A minibinder for rice SPO11-1

The target was the Topo IIA-type catalytic domain of meiotic recombination protein SPO11-1 from Oryza sativa subsp. japonica.

Target sequence: EEAATLLHRIRGLVRWVVAEVAAGRSPTVALHRYQNYCSSASAAAASPCACSYDVPVGTDVLSLLHRGSHASRLNVLLRVLLVVQQLLQQNKHCSKRDIYYMYPSIFQEQAVVDRAINDICVLFKCSRHNLNVVPVAKGL

Starting binder sequence: DDDADPNDAGLSGPQRRRKRRKKMLRLLIMFMATAIQMHKLQKGQKGLPAADVRIAERMIRIARRIKAMYQRQLAAA

Predicted structure:
Amino acid sequence: EEAATLLHRIRGLVRWVVAEVAAGRSPTVALHRYQNYCSSASAAAASPCACSYDVPVGTDVLSLLHRGSHASRLNVLLRVLLVVQQLLQQNKHCSKRDIYYMYPSIFQEQAVVDRAINDICVLFKCSRHNLNVVPVAKGL
Amino acid sequence: DDDADPNDAGLSGPQRRRKRRKKMLRLLIMFMATAIQMHKLQKGQKGLPAADVRIAERMIRIARRIKAMYQRQLAAA
């Protein structure tokens, strides 16, 4: 149900992007930014603090055809979505570090993947676990 | 930003514009190829009309040709 819902949303995004470009328009994506510094991390609180996740600090508007920096960021976003689509389809999991090592020349550094995962969670209003992206198992 | 690439020292204005156009075409090609790959992995027809996919593939082919033209123009300078 969560995986099927996310796969449906990914399909809609891909359909929308191709249709926009086929019609000669520039796909444009709005990505809200949220501060992710809720200070409950060390306490491992059973319910997350609501103090910052629902309040955006800004919005990035990215247009595929009008700026190279926008196109670069959208490429990263879509490549991470390609990986997430495959994880959801195959009922498999990986870490953010695993994603980075799949395409290091495209991502260039881990922080780029981390940002893209956060952007996708904001875009689809979901968590990393909904995307089948999990932490690396400690000490194994 | 693409428009303010500091590695463009020594390029003329027209050479800088051609370099930016070439880079933008590369990014468009990569993006659309990824989108088409994602569509094909969704097991075919239900997500997209085949006509839209064919248009997108044609656009990629055209973009590659234009990109190659800019590469040749940059090499000739």

All structures and binding outcomes described here were computed predictions, not measurements.

The first mutant combined L48->Y and P49->D in the loop between the binder's first and second helices. Carrying these changes, the binder was predicted to bind more strongly than the starting design. L48 had rested against target R15 and V18, whereas Y48 only brushed target R11. P49 had grazed R15, and D49 had no lasting partner. The backbone of binder G47 gained a hydrogen bond to R11, while binder M30 left target I106. This comparison could not credit either change alone, and both entered the working design.

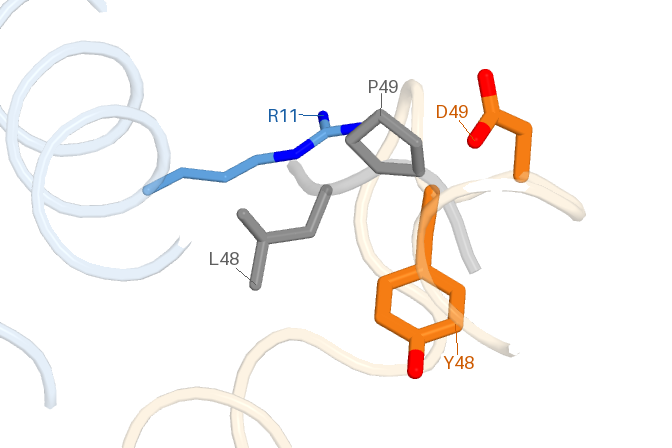
L48->Y and P49->D near target R11, with the old binder overlaid on the new pose, old side chains in gray, new ones in orange and target residues in blue. In every panel, a dashed line is a polar contact in that particular model; the text follows the consensus of the predictions, so the two can differ.

The next mutant restored the loop's leucine with Y48->L. Following this change, the modelled complex was less stable. Either side chain made only glancing contact with target R11, but with leucine the hydrogen bond from binder G47 to R11 disappeared, and binder I55 and R58 parted from target V18 and A22, respectively. Tyrosine may therefore have helped to position the loop and the adjoining helix. It stayed in the working design.

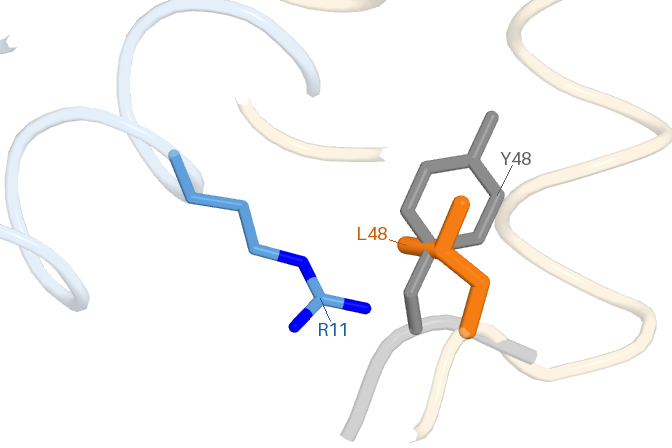
Y48->L beside target R11.

If A50->R was made in the second helix, the binder was expected to bind about as well as the working design. Neither alanine nor the long, positively charged arginine found a steady partner, which suggested that this position contributed little to recognition. Contacts shifted elsewhere, including a new salt bridge between binder D2 and target R67, without a net benefit. A50 was retained.

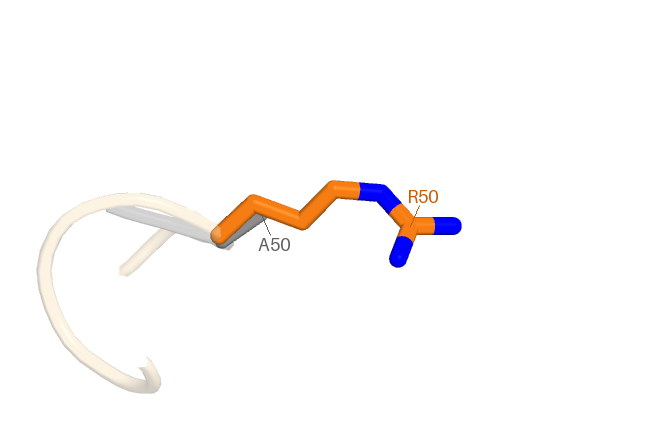
A50->R, with no target residue near enough to be shown.

Relative to the working design, M59->V in the second helix made the predicted interaction neither appreciably stronger nor weaker. Methionine had touched target V18, and valine lay against V18, V21 and A22, although binder I55 lost its contact with target R15. This nonpolar patch seemed to accept either hydrophobic side chain. The change was not kept.

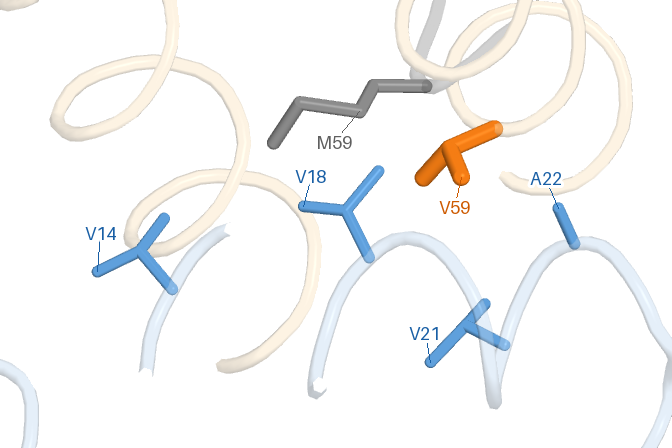
M59->V with target V14, V18, V21 and A22.

M32->D, in the first helix, counted as a heavy loss for predicted binding. Methionine had lain against target V21, and with aspartate the binder could no longer be placed reliably on the target. A likely reason was the cost of stripping water from a carboxylate beside a valine, which offers no compensating charge or side-chain hydrogen bond. Aspartate also supports helices poorly. M32 remained.

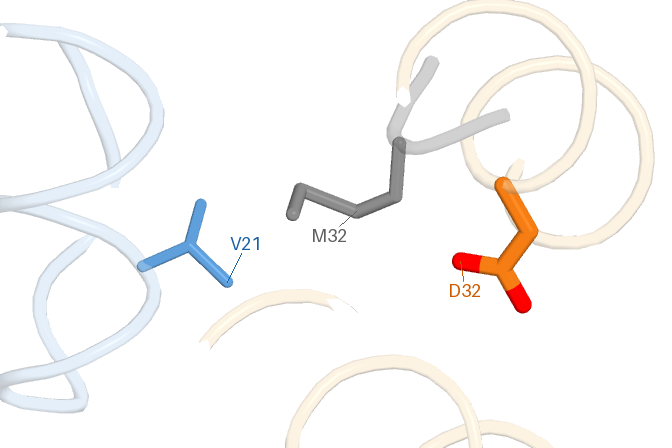
M32->D beside target V21.

Carrying D52->W and I55->Y, both in the second helix, the binder was predicted to be far weaker than the working design. D52 had formed salt bridges with target R11 and R15, and I55 had leaned on R15 and V18. The mutant had no dependable bound arrangement from which to read new contacts. Loss of the charge, crowding by the aromatic rings, or both could have been responsible, and neither change was adopted.

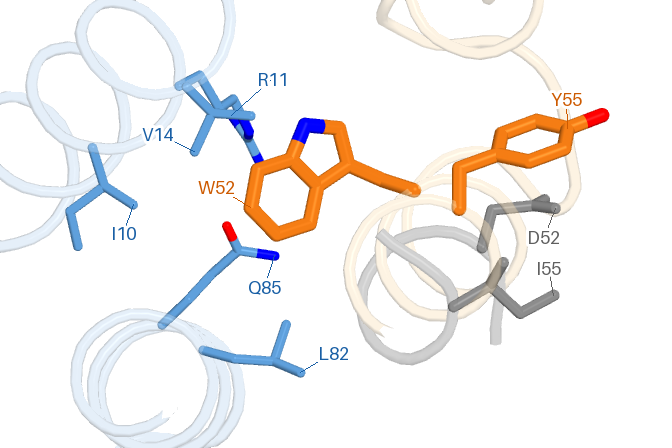
D52->W and I55->Y, with the old binder overlaid on the new pose and target I10, R11, V14, L82 and Q85 shown.

Following D52->Q alone, the computed complex was much less stable than that of the working design, and its geometry became uncertain. Glutamine can form hydrogen bonds, but it has no negative charge to pair with target R11 and R15. Polarity alone was apparently insufficient here, so the aspartate stayed.

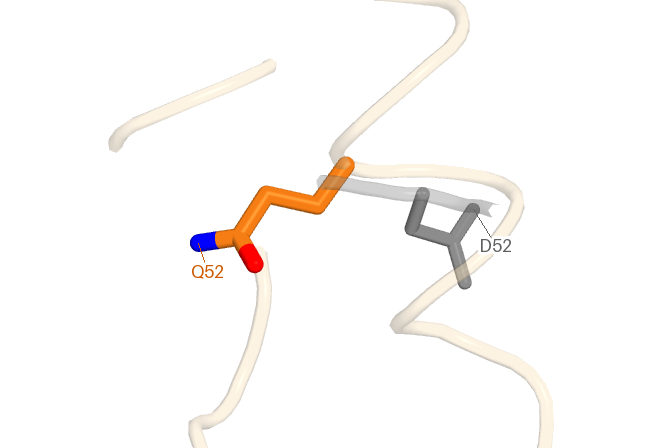
D52->Q, with the old binder overlaid on the new pose and no target residue close enough to draw.

If F31->L was made in the first helix, the binder was expected to bind far worse. F31 had nestled among target V17, L64, L74, N75 and L78, with its backbone hydrogen-bonded to N75. The leucine mutant settled into no trustworthy binding mode. Since leucine is also hydrophobic, the pocket probably depended on the volume and flat shape of the aromatic ring. The working design kept F31.

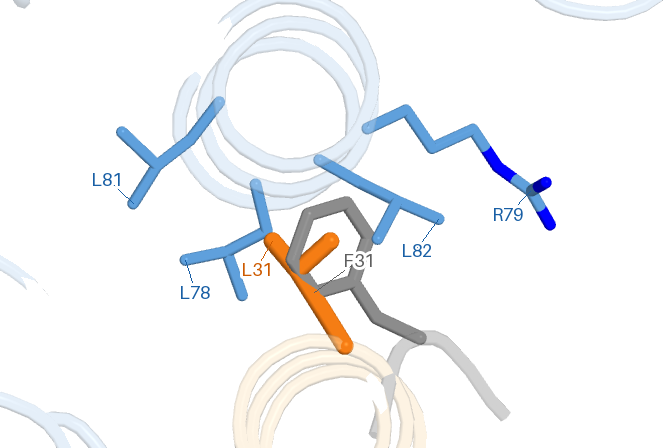
F31->L, with the old binder overlaid on the new pose and target L78, R79, L81 and L82 shown.

Relative to the working design, D52->Y made the predicted interaction much weaker and left the binder's placement in doubt. Tyrosine can stack against arginine, but that ability did not seem to replace the salt bridges to target R11 and R15. As with glutamine, the missing charge was the simplest explanation, and the change was discarded.

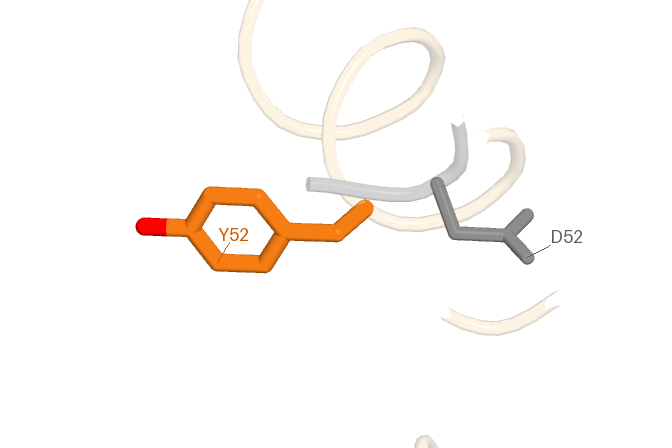
D52->Y, with the old binder overlaid on the new pose and no target residue within drawing range.

M24->F in the first helix and R58->V in the second were together roughly neutral for predicted binding. M24 had touched target L65, R67 and G68, and phenylalanine exchanged L65 for H66 along the same stretch. At position 58, valine kept the arginine's contact with target V18 but did not reach A22. Binder D3 gained a salt bridge to R67, while binder R20 brought a like charge close to that residue. Opposing effects may have cancelled, and neither change was carried forward.

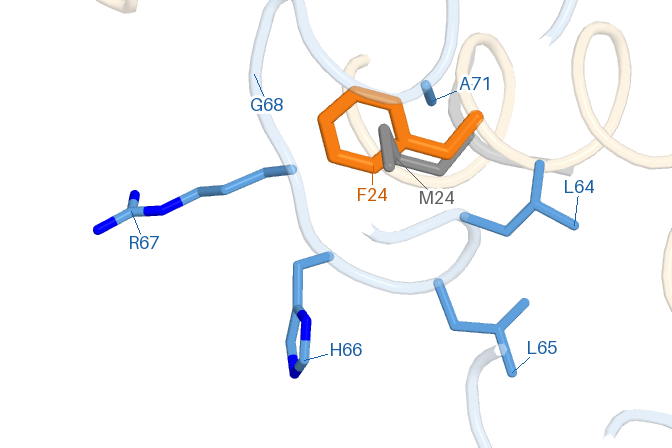
M24->F with target L64, L65, H66, R67, G68 and A71.

Carrying D49->S in the loop, the binder was predicted to hold the target more tightly than the working design did. Aspartate had made no persistent contact, and serine merely skimmed target R11, so the local contacts did not explain the gain. Near the binder's N-terminus, D2 formed a salt bridge with target R67 and D3 a hydrogen bond to the backbone of target G68, though the same salt bridge had appeared earlier without net benefit. S49 joined Y48 in the working design.

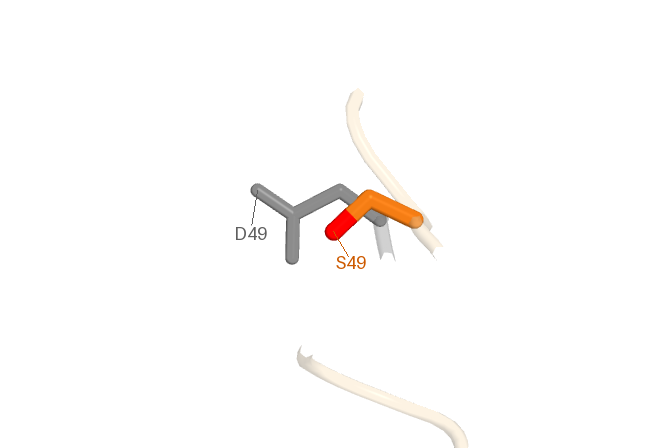
D49->S, with no target residue near enough to appear.

Following L28->W in the first helix, the modelled complex was more stable. Leucine had sat against L64 and L65 in a target loop. Tryptophan preserved that packing and added a hydrogen bond to the backbone of L64. Its indole probably suited the site by combining a broad nonpolar face with an NH donor, which leucine's side chain lacks. Further along the helix, binder M38 and H39 gained contacts with target Q85 and V14, respectively, while the recent contacts of binder D2 and D3 fell away. W28 was added to the working design.

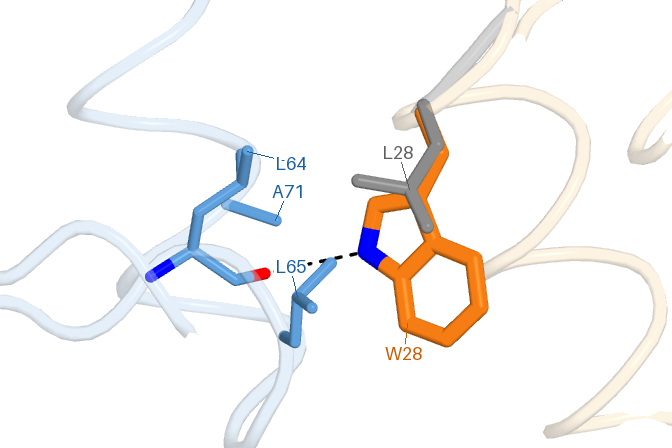
L28->W with target L64, L65 and A71.

If D52->E was made in this updated design, the binder was expected to bind about equally well. D52 now formed its salt bridge with target R15 only, and the longer glutamate just grazed that arginine. Set beside the uncharged replacements, which had been tried in an earlier working design, this suggested that a negative charge near the arginines mattered more than the exact geometry of the pair. D52 was retained.

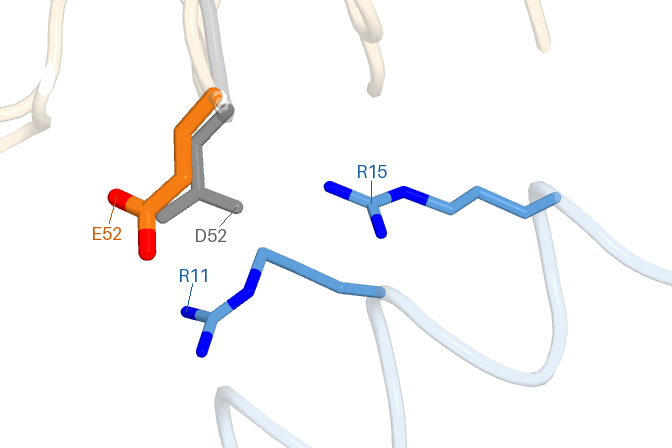
D52->E with target R11 and R15.

Relative to the working design, I66->W in the second helix left the predicted strength of the interaction essentially unchanged. Tryptophan covered target V21 and A22, as isoleucine had. The site appeared to have room for the larger side chain but offered it no new partner, and the change was not kept.

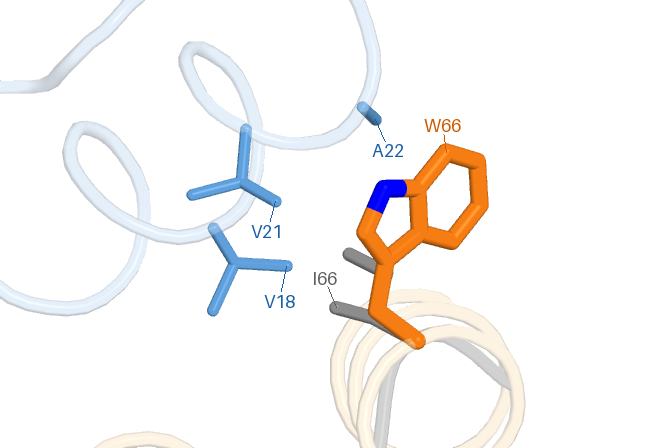
I66->W with target V18, V21 and A22.

Q42->D, late in the first helix, also counted as neutral for predicted binding. Glutamine had touched target R11 and hydrogen-bonded to target Q85. Aspartate stayed against R11 but gave up Q85 for a salt bridge with target R15. Binder M38 also lost contact with Q85, and binder Y48 with R11. The new charge pair plausibly did no more than repay these losses, and Q42 remained.

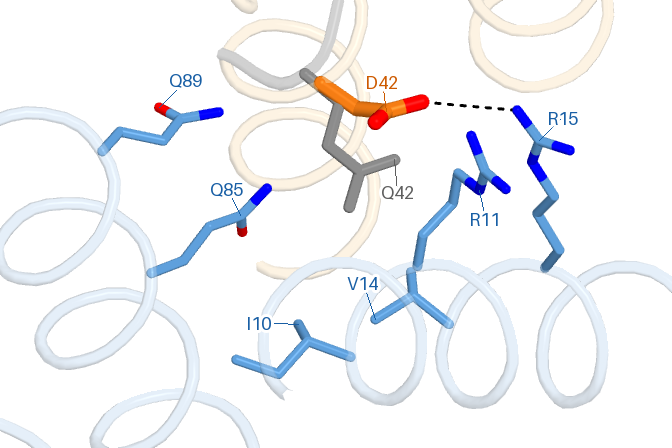
Q42->D with target I10, R11, V14, R15, Q85 and Q89.

Carrying M30->T in the first helix and I55->Q in the second, the binder had about the same predicted affinity as the working design. The shorter threonine kept methionine's contact with target N75 but fell short of target I106. Glutamine lay against target R15, as isoleucine had. Both sites seemed to tolerate a more polar side chain, at least in this combination, and neither change was adopted.

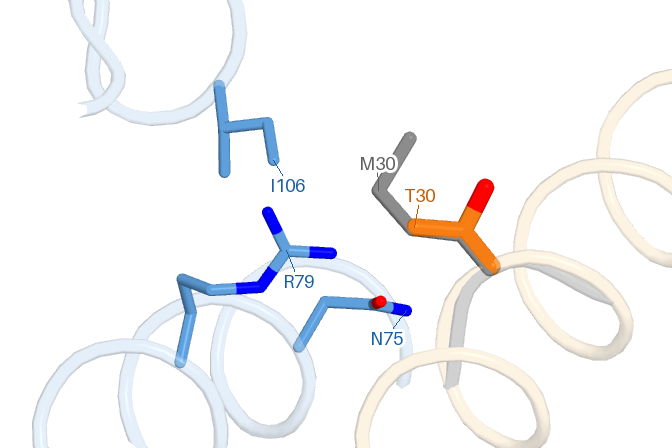
M30->T with target N75, R79 and I106.

Following I66->F, the computed complex was less stable. Phenylalanine did not maintain isoleucine's contacts with target V21 and A22. The first helix also lost contacts, between binder M24 and target G68, binder W28 and target L65, and binder H39 and target V14. Size alone could not account for this, since tryptophan had been tolerated. The phenyl ring may instead have lacked an orientation that kept it on the patch. I66 stayed.

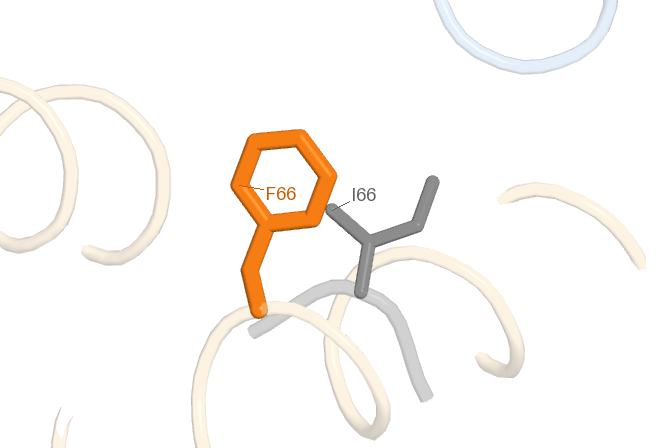
I66->F, with the old binder overlaid on the new pose and no target residue close enough to show.

The best design overall was thus the working design established by L28->W, which differed from the start by L28->W, L48->Y and P49->S, the last reached by way of aspartate. It was predicted to bind far better than the starting binder, and its interface was modelled with confidence.

Final binder sequence: DDDADPNDAGLSGPQRRRKRRKKMLRLWIMFMATAIQMHKLQKGQKGYSAADVRIAERMIRIARRIKAMYQRQLAAA

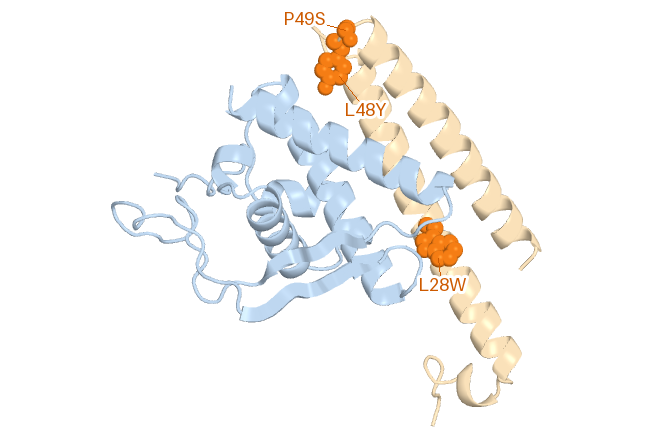
The whole final complex, with the target in pale blue, the binder in pale orange and the side chains that differ from the start as orange spheres.

Taken together, the predictions favored a first helix anchored by large hydrophobic side chains. Binder F31 occupied the pocket around target V17, L64, L74 and L78, and W28 supplied both packing and a hydrogen bond at target L64. Binder M38 lay among target V14, L78, L81 and L82, and binder T34 hydrogen-bonded to target R79, although neither position was varied. In the binder's loop, tyrosine was preferred to leucine at 48, and serine to aspartate at 49. In its second helix, the predictions favored an acidic residue at 52, near target R11 and R15, and accommodated nonpolar side chains at 59 and 66 that stayed against the patch of target V18, V21 and A22. They argued against replacing F31 with leucine, placing aspartate at 32, removing the negative charge at 52, or putting phenylalanine at 66.